# Mutating a minibinder against a PhiE125 gp8 family phage protein

The target was a PhiE125 gp8 family phage protein from Hyphomonadaceae.

Target sequence: MNNLTVISPPDGEALSLGAAKDYLRIGHAGEDELVTGLIASARARLEAETGLALLTRTVKRWFDRWPSGVTRTGMRLVPGPASALVSVETVDADGAAQLYTARFALSGGRLVALPSIPPGGNADVTFVTGFGAAADVPEDLVQALKRLVLAAYRRERGEALPDEVRDILAARRERRL

Starting minibinder: SSEEIKRNIKATIEAMVAVNEEILKLVIKASEGDSPEIRQRIAELEDILEIKHKILKILVRMQ

Predicted structure:
């Protein structure tokens, strides 16, 4: 199911190659390609576990029906943190697209219908999400990235996350519900 | 060969990224209406990641 499309992907990663190499204590360039790949893998895992976008991007999500919270306390947009609503578009029974952006607000990462959900019961919601540039990513998430890269680089046994990483991800995961 | 090992490392990492991107899509779908089918698919993908992580560790050690 393709319920999430990245419209405008970010450039680069929240954890730089240099910062990762400093953390790994690597002083040469012979493993740059490996470490670059480990950074991408760590980021993808962290984003999946937390429902967060580290670097800012524009995404589109399809809702085949509105979640019940959108008319009350608002619906938290995932991936988060959502900072700007670009559009809300529905498709009517005739297949025609209708724009309802003005009937929604984004407040604290939550999408709120004002005063009520538009007809159709479906929507394409386009929004800006992420913390910003690499410097804007919270330090606990950057630390989790570093630790994930270290675990992969040192070839630790098993699939278990280091305890500290597990705790950070668990705290962030609670916000998805 | 050393070059074959490097290609396999790259392919394994790319596969892990793709699987994690799919998990995110399923987690989003579950937030809209959870179901046993969605949870089962996420669990299957997490098992695949576990296997690929073990393979990656072996390949990196061989390098």
């Amino acid at each position: 199911m393709n319920n999430l499309t990245v419209i405008s992907p970010p450039d680069g990663e929240a954890l730089s190659l240099g910062a990762a190499k400093d953390y790994l204590r690597i002083g040469h360039a012979g493993e740059d390609e490996l470490v670059t790949g480990l950074i991408a893998s760590a980021r993808a895992r962290l984003e999946a576990e937390t429902g967060l976008a580290l670097l800012t991007r524009t995404v589109k999500r399809w809702f085949d029906r509105w979640p019940s919270g959108v008319t009350r306390t608002g619906m938290r947009l995932v991936p988060g943190p959502a900072s700007a609503l670009v559009s809300v578009e529905t498709v009517d029974a005739d297949g025609a697209a209708q724009l309802y952006t003005a009937r929604f607000a984004l407040s604290g990462g939550r999408l709120v219908a004002l005063p009520s959900i538009p007809p159709g019961g479906n929507a394409d919601v386009t929004f800006v999400t992420g913390f910003g540039a690499a410097a804007d990513v919270p330090e606990d998430l950057v630390q989790a990235l570093k630790r994930l890269v270290l675990a992969a680089y040192r070839r630790e046994r098993g699939e278990a996350l280091p305890d500290e990483v597990r705790d950070i991800l668990a705290a962030r995961r609670e916000r998805r519900l | 060969s050393s070059e074959e090992i490097k290609r396999n490392i790259k392919a394994t990492i790319e596969a892990m990224v793709a699987v994690n991107e799919e998990i995110l899509k399923l987690v989003i779908k579950a937030s809209e209406g959870d179901s046993p089918e969605i949870r089962q698919r996420i669990a299957e993908l997490e098992d695949i990641l576990e296997i690929k992580h073990k393979i990656l560790k072996i390949l990196v050690r061989m390098q």

All structures and binding effects here are computed predictions that only experiments could confirm.

Round 1. V17W/E50K was strongly disfavored by the calculation, which gave no reliable bound structure. V17, on the binder's first helix, had rested against the target's A40, S41 and A44, while E50, on the second, had no stable contact. Tryptophan may be too bulky for that close fit, though the charge reversal could also have contributed.

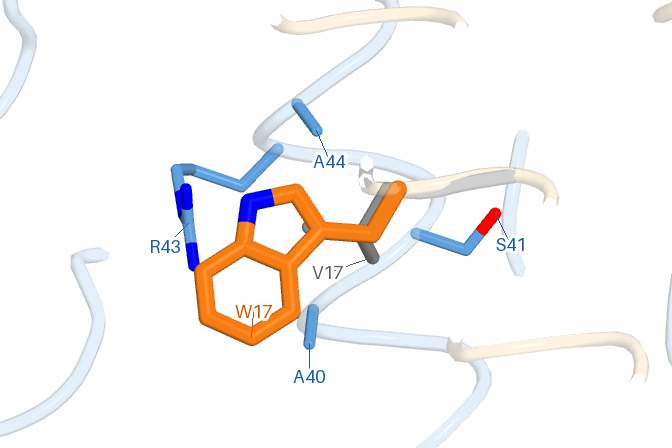
V17W overlaid on the earlier pose near target A40, S41 and A44, with the old side chain gray, the new one orange and target residues blue. The close-ups each come from a single predicted structure, whose polar contacts are dashed; a bond that most other predictions lack is treated as absent in the text.

Round 2. K25Q was predicted to weaken binding. The binder's lysine had hydrogen-bonded to the target's N2 and shared a backbone hydrogen bond with N3. With glutamine, the binder's placement became uncertain, suggesting that lysine's reach or charge helped hold the target's N-terminus.

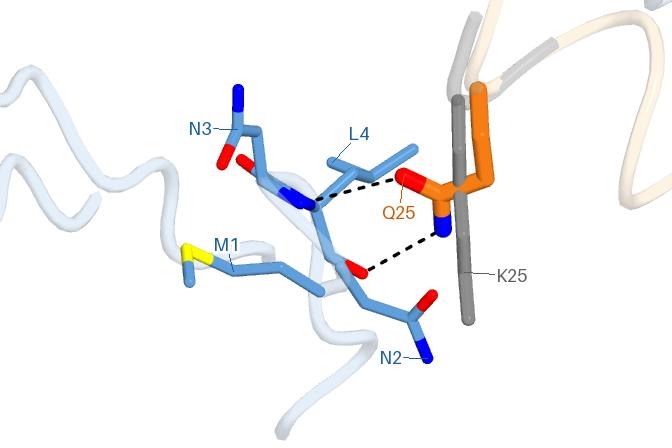
K25Q beside target residues M1 to L4.

Round 3. With V17E/N20I, the modelled interaction got much weaker, and no convincing complex emerged. The binder's N20 had lain against the target's A44 and R45, next to the patch under V17. Burying glutamate against alanines is probably costly, but its effect could not be separated from the isoleucine's.

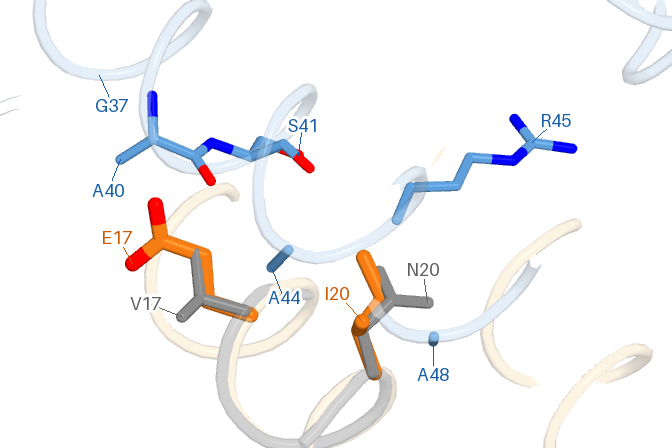
V17E/N20I overlaid on the earlier pose near target A40, S41, A44 and R45.

Round 4. N20D/V27I was predicted to bind far more weakly, again without a dependable pose. The binder's V27 had only grazed the target's A48. Aspartate at 20 might have paired with the target's R45, but might also have suffered from burial against A44. Either mutation could have been responsible.

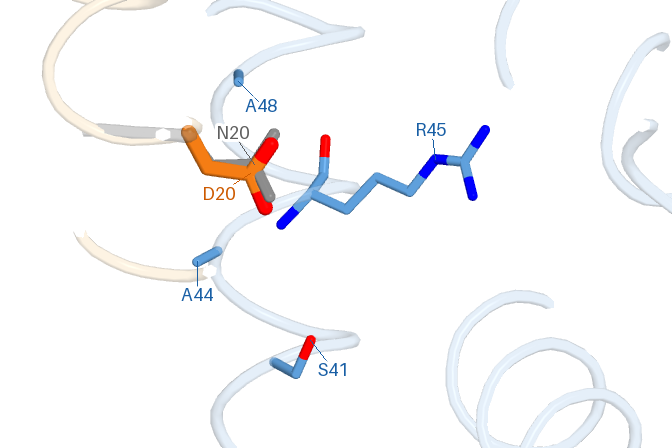
N20D overlaid on the earlier pose near target A44 and R45.

Round 5. The calculation heavily disfavored V17R/K25D and could not place the binder with confidence. The pair put a long, charged side chain where valine had fitted against the target helix, and removed the lysine that had bonded to the target's N2. Both are plausible liabilities.

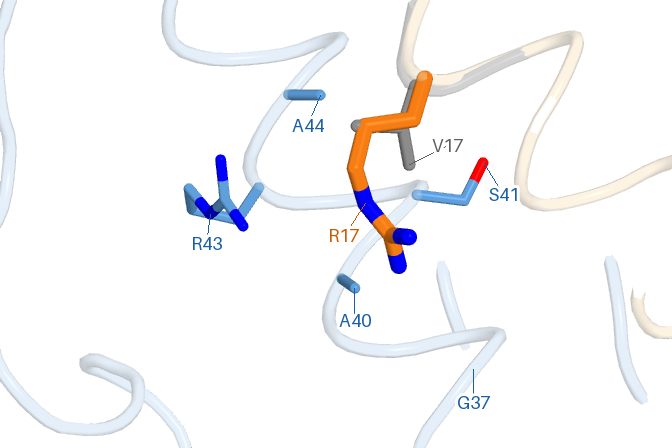
V17R overlaid on the earlier pose near target A40, S41 and A44.

Round 6. E50F left predicted binding about the same. The glutamate had no lasting partner, whereas phenylalanine leaned on the target's L99 in a different binding pose. That hydrophobic contact came with no net advantage, and the starting design remained the current lead.

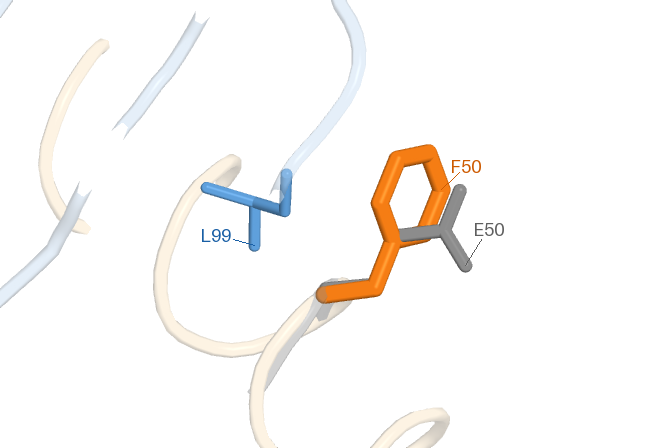
E50F near target L99, with the old binder overlaid on the new pose.

Round 7. V27R was predicted to strengthen binding greatly. Where valine had brushed the target's A48, arginine hydrogen-bonded to the backbone of A48 and E49, formed a salt bridge with E49 and lay against L177. A long side chain with a positive, hydrogen-donating tip suits such a spot. This apparently outweighed its proximity to the target's positive R173 and the loss of contact between binder I28 and target L4. The variant became the current lead.

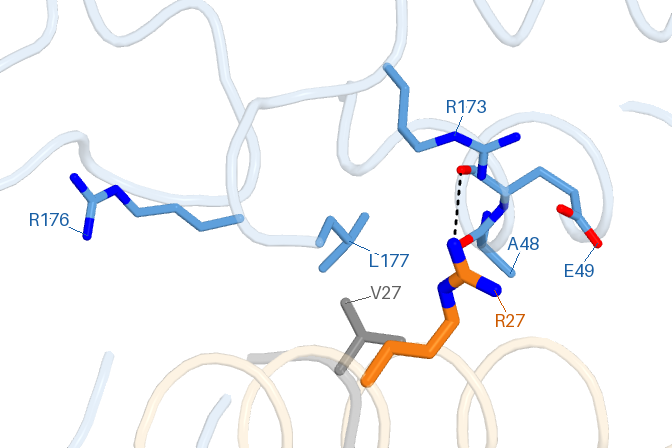
V27R among target A48, E49, R173 and L177.

Round 8. K25N made the modelled interaction much weaker. In the current lead, lysine bonded to the target's N2 and N3 and packed against L4, but asparagine hardly reached N2 or L4. The binder's R27 also lost its bond to the target's E49 backbone. As with glutamine, a shorter, neutral side chain seemed a poor match.

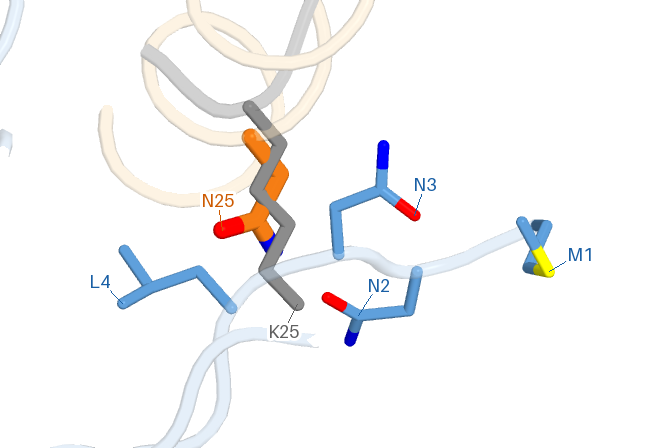
K25N beside target N2, N3 and L4.

Round 9. K25R/I51T was predicted to bind more tightly and became the current lead. Arginine kept the backbone hydrogen bond with the target's N3 and the packing on L4, while trading the bond to N2 for packing and a backbone bond at M1. Binder position 51 had no stable contact before or after, making arginine the likelier cause, though it was not tested alone. The gain came even as binder R27 let go of target L177 and the E49 backbone, and binder R61 approached the similarly charged target R155.

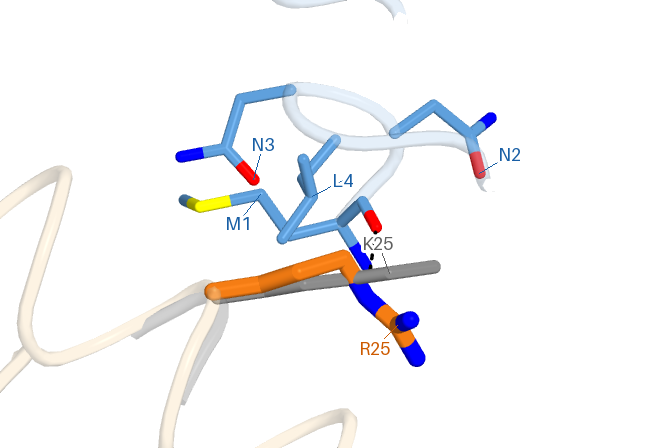
K25R beside target M1, N3 and L4.

Round 10. E22D/I23L made little difference to the modelled interaction and was not kept. The shorter aspartate lost glutamate's packing and hydrogen bond at the target's M1, and leucine lost isoleucine's faint contact with A48. Other contacts came and went, including a new bond from binder R25 to the target's L4 backbone, so losses and gains may have balanced.

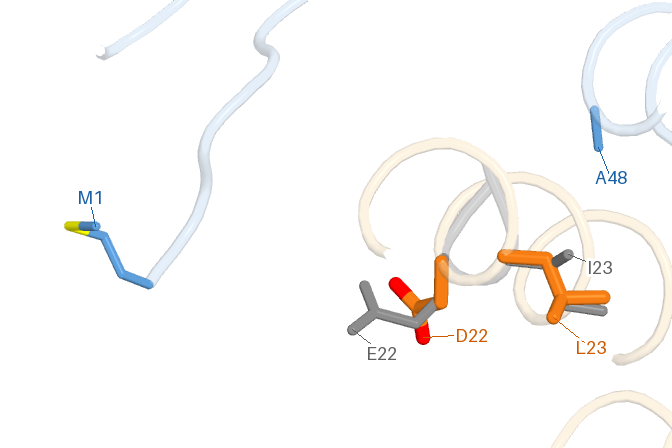
E22D/I23L near target M1 and A48.

Round 11. V60W was predicted to weaken binding sharply. Valine, near the end of the binder's second helix, had packed against the target's L34, and tryptophan touched both L34 and E31. The contacts alone do not explain the drop, though a large ring may fit awkwardly here.

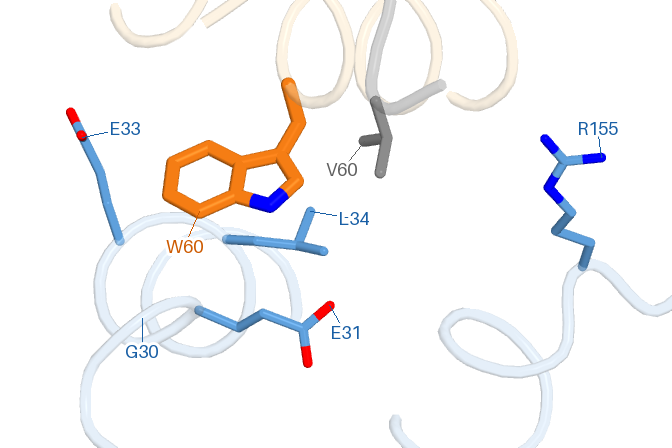
V60W beside target E31 and L34.

Round 12. E32W was strongly disfavored by the calculation. The binder's glutamate had formed a salt bridge with R61 on a target strand, despite lying near the target's acidic D64. Tryptophan instead packed against the target's F63, P67 and M75, and the pose shifted. The added hydrophobic contact apparently could not replace the charge pair.

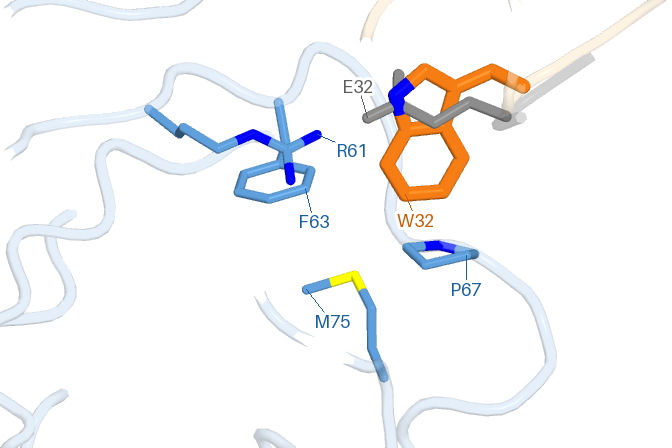
E32W among target R61, F63, P67 and M75.

Round 13. With L26I, the modelled interaction got weaker. Leucine had only skimmed the target's M1, and isoleucine made no consistent contact. So small a change explains little, although isoleucine's branching close to the backbone may suit the binder's helix less well.

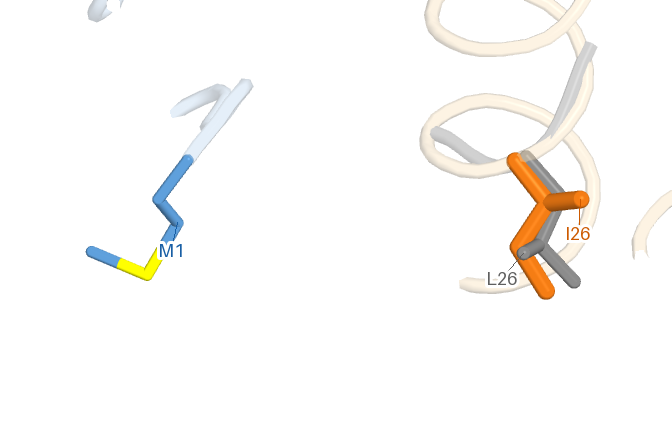
L26I near target M1.

Round 14. L24V was predicted to bind much more weakly. The binder's leucine had bridged the target's L4 and A48. Valine held no stable contact, and the binder adopted a different pose, suggesting that leucine's reach helped seat the first helix.

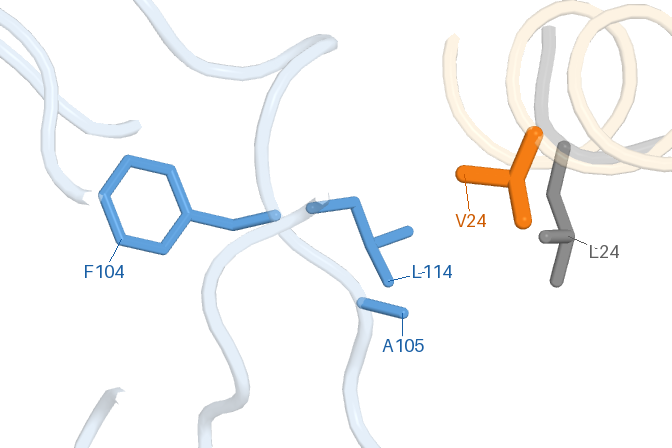
L24V near target F104, A105 and L114, with the old binder overlaid on the new pose.

Round 15. L24F also weakened predicted binding by a wide margin. Phenylalanine retained the contacts with the target's L4 and A48 and added E47, G51 and P79. Touching more residues need not mean fitting better, and the rigid ring may have crowded the site.

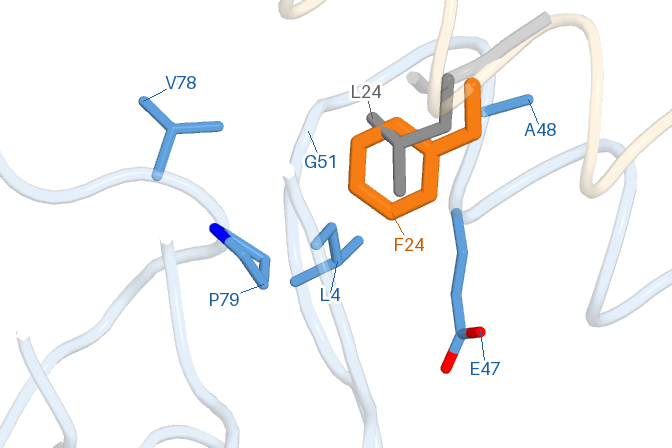
L24F among target L4, E47, A48, G51 and P79.

Round 16. For L24A, the calculation again gave a much weaker interaction. Alanine touched the target's A48 but no longer reached L4, and binder R27 lost its hydrogen bond to the A48 backbone. Taken together, the substitutions at 24 suggested a site closely matched to leucine's size and shape.

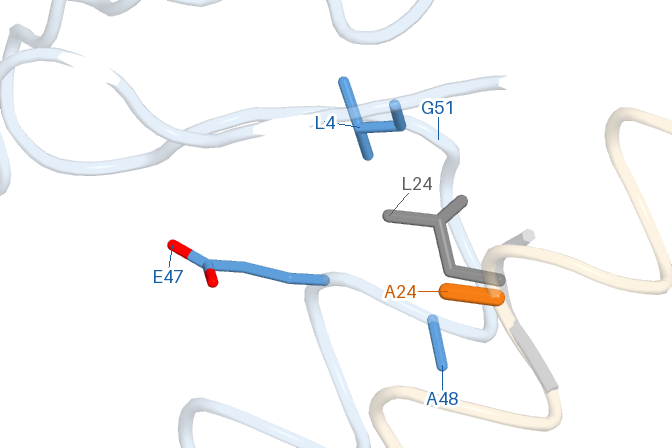
L24A near target L4 and A48.

Round 17. E50Q was predicted to weaken binding. In the current lead, the binder's E50 hydrogen-bonded to the backbone of the target's G158 and E159, whereas glutamine bonded to R157 instead. Negative charge may help beside this arginine-rich stretch, though round 6 suggested it was dispensable in an earlier design that could bind in another pose.

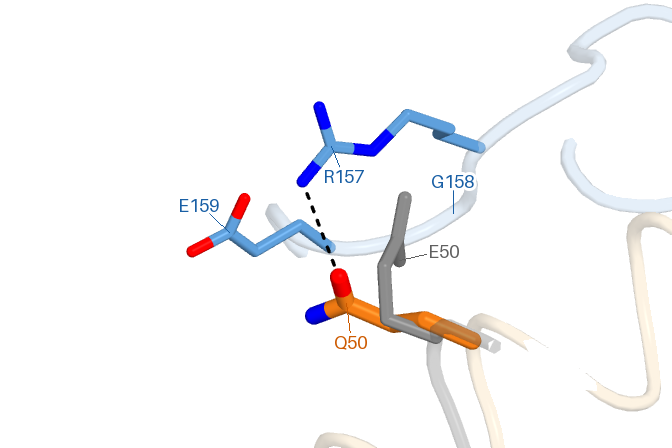
E50Q beside target R157, G158 and E159.

Round 18. I28W was heavily disfavored by the calculation and yielded no trustworthy pose. The binder's isoleucine had nestled against the target's R61 and V78, in a space that was probably too tight for tryptophan.

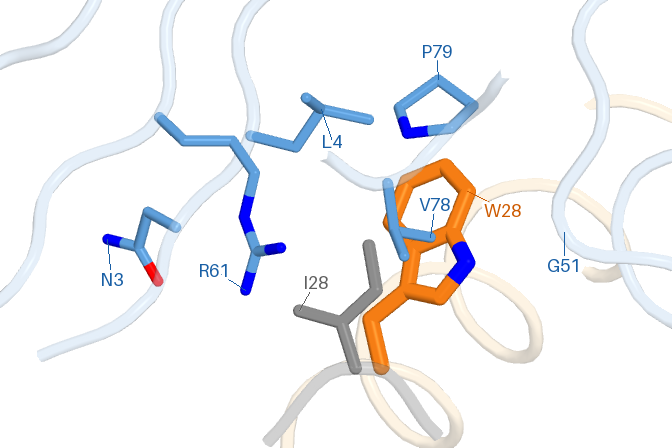
I28W near target R61 and V78.

Round 19. N20F was predicted to strengthen binding and became the current lead. Phenylalanine covered the same target residues as asparagine, A44 and R45, and its flat, nonpolar ring probably suits an alanine methyl group and the stem of an arginine better. Elsewhere, binder H53 gained packing against target R155, and binder R61 no longer sat near that like charge.

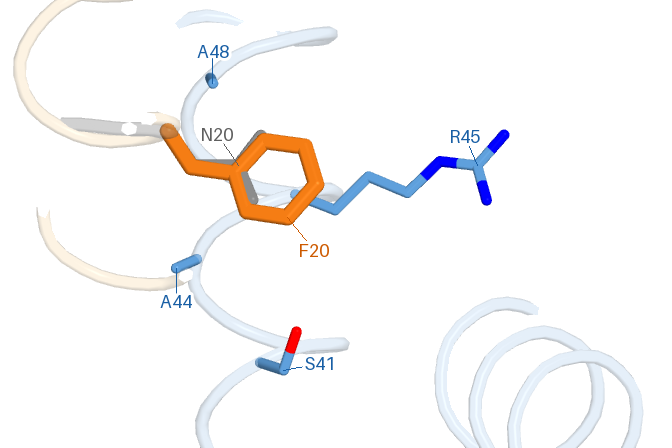
N20F against target A44 and R45.

The best design overall carried N20F/K25R/V27R/I51T. It was predicted to bind far more tightly than the starting design, with a confidently modelled interface.

Final minibinder: SSEEIKRNIKATIEAMVAVFEEILRLRIKASEGDSPEIRQRIAELEDILETKHKILKILVRMQ

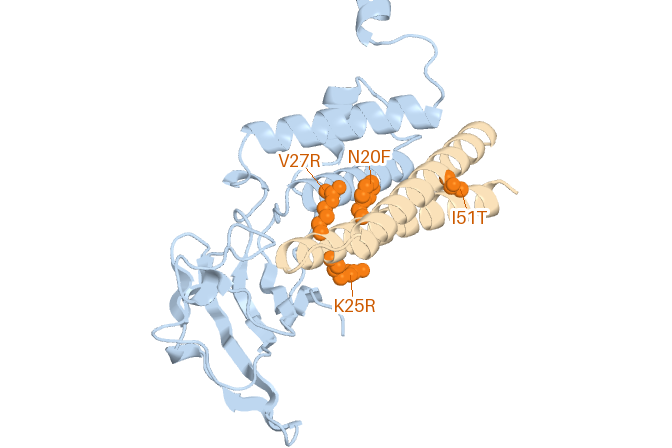
The final complex, with the target pale blue, the binder pale orange and the side chains that differ from the start as orange spheres.

The predictions favor a binder whose first helix lays closely fitted hydrophobic side chains along the target: I13 on G37, V17 on A40, S41 and A44, F20 on A44 and R45, L24 between L4 and A48, and I28 on R61 and V78. An aromatic ring was favored at binder position 20, while 24 preferred leucine to both smaller and larger replacements.

Around that core, the calculation favors long, charged side chains on the binder: arginine at 25 along the target's N-terminus, arginine at 27 bonding to the target's A48 backbone, and glutamate at 32 paired with the target's R61. On the final design's second helix, E50 formed a salt bridge with target R155, H53, L56 and K57 gathered around target R155 and E156, and V60 rested on target L34.

The predictions argue against tryptophan at binder positions 28, 32 and 60, shorter neutral residues at 25, isoleucine at 26 and glutamine at 50. Bulk or charge at 17 also looks risky, though those mutations were only tried alongside others.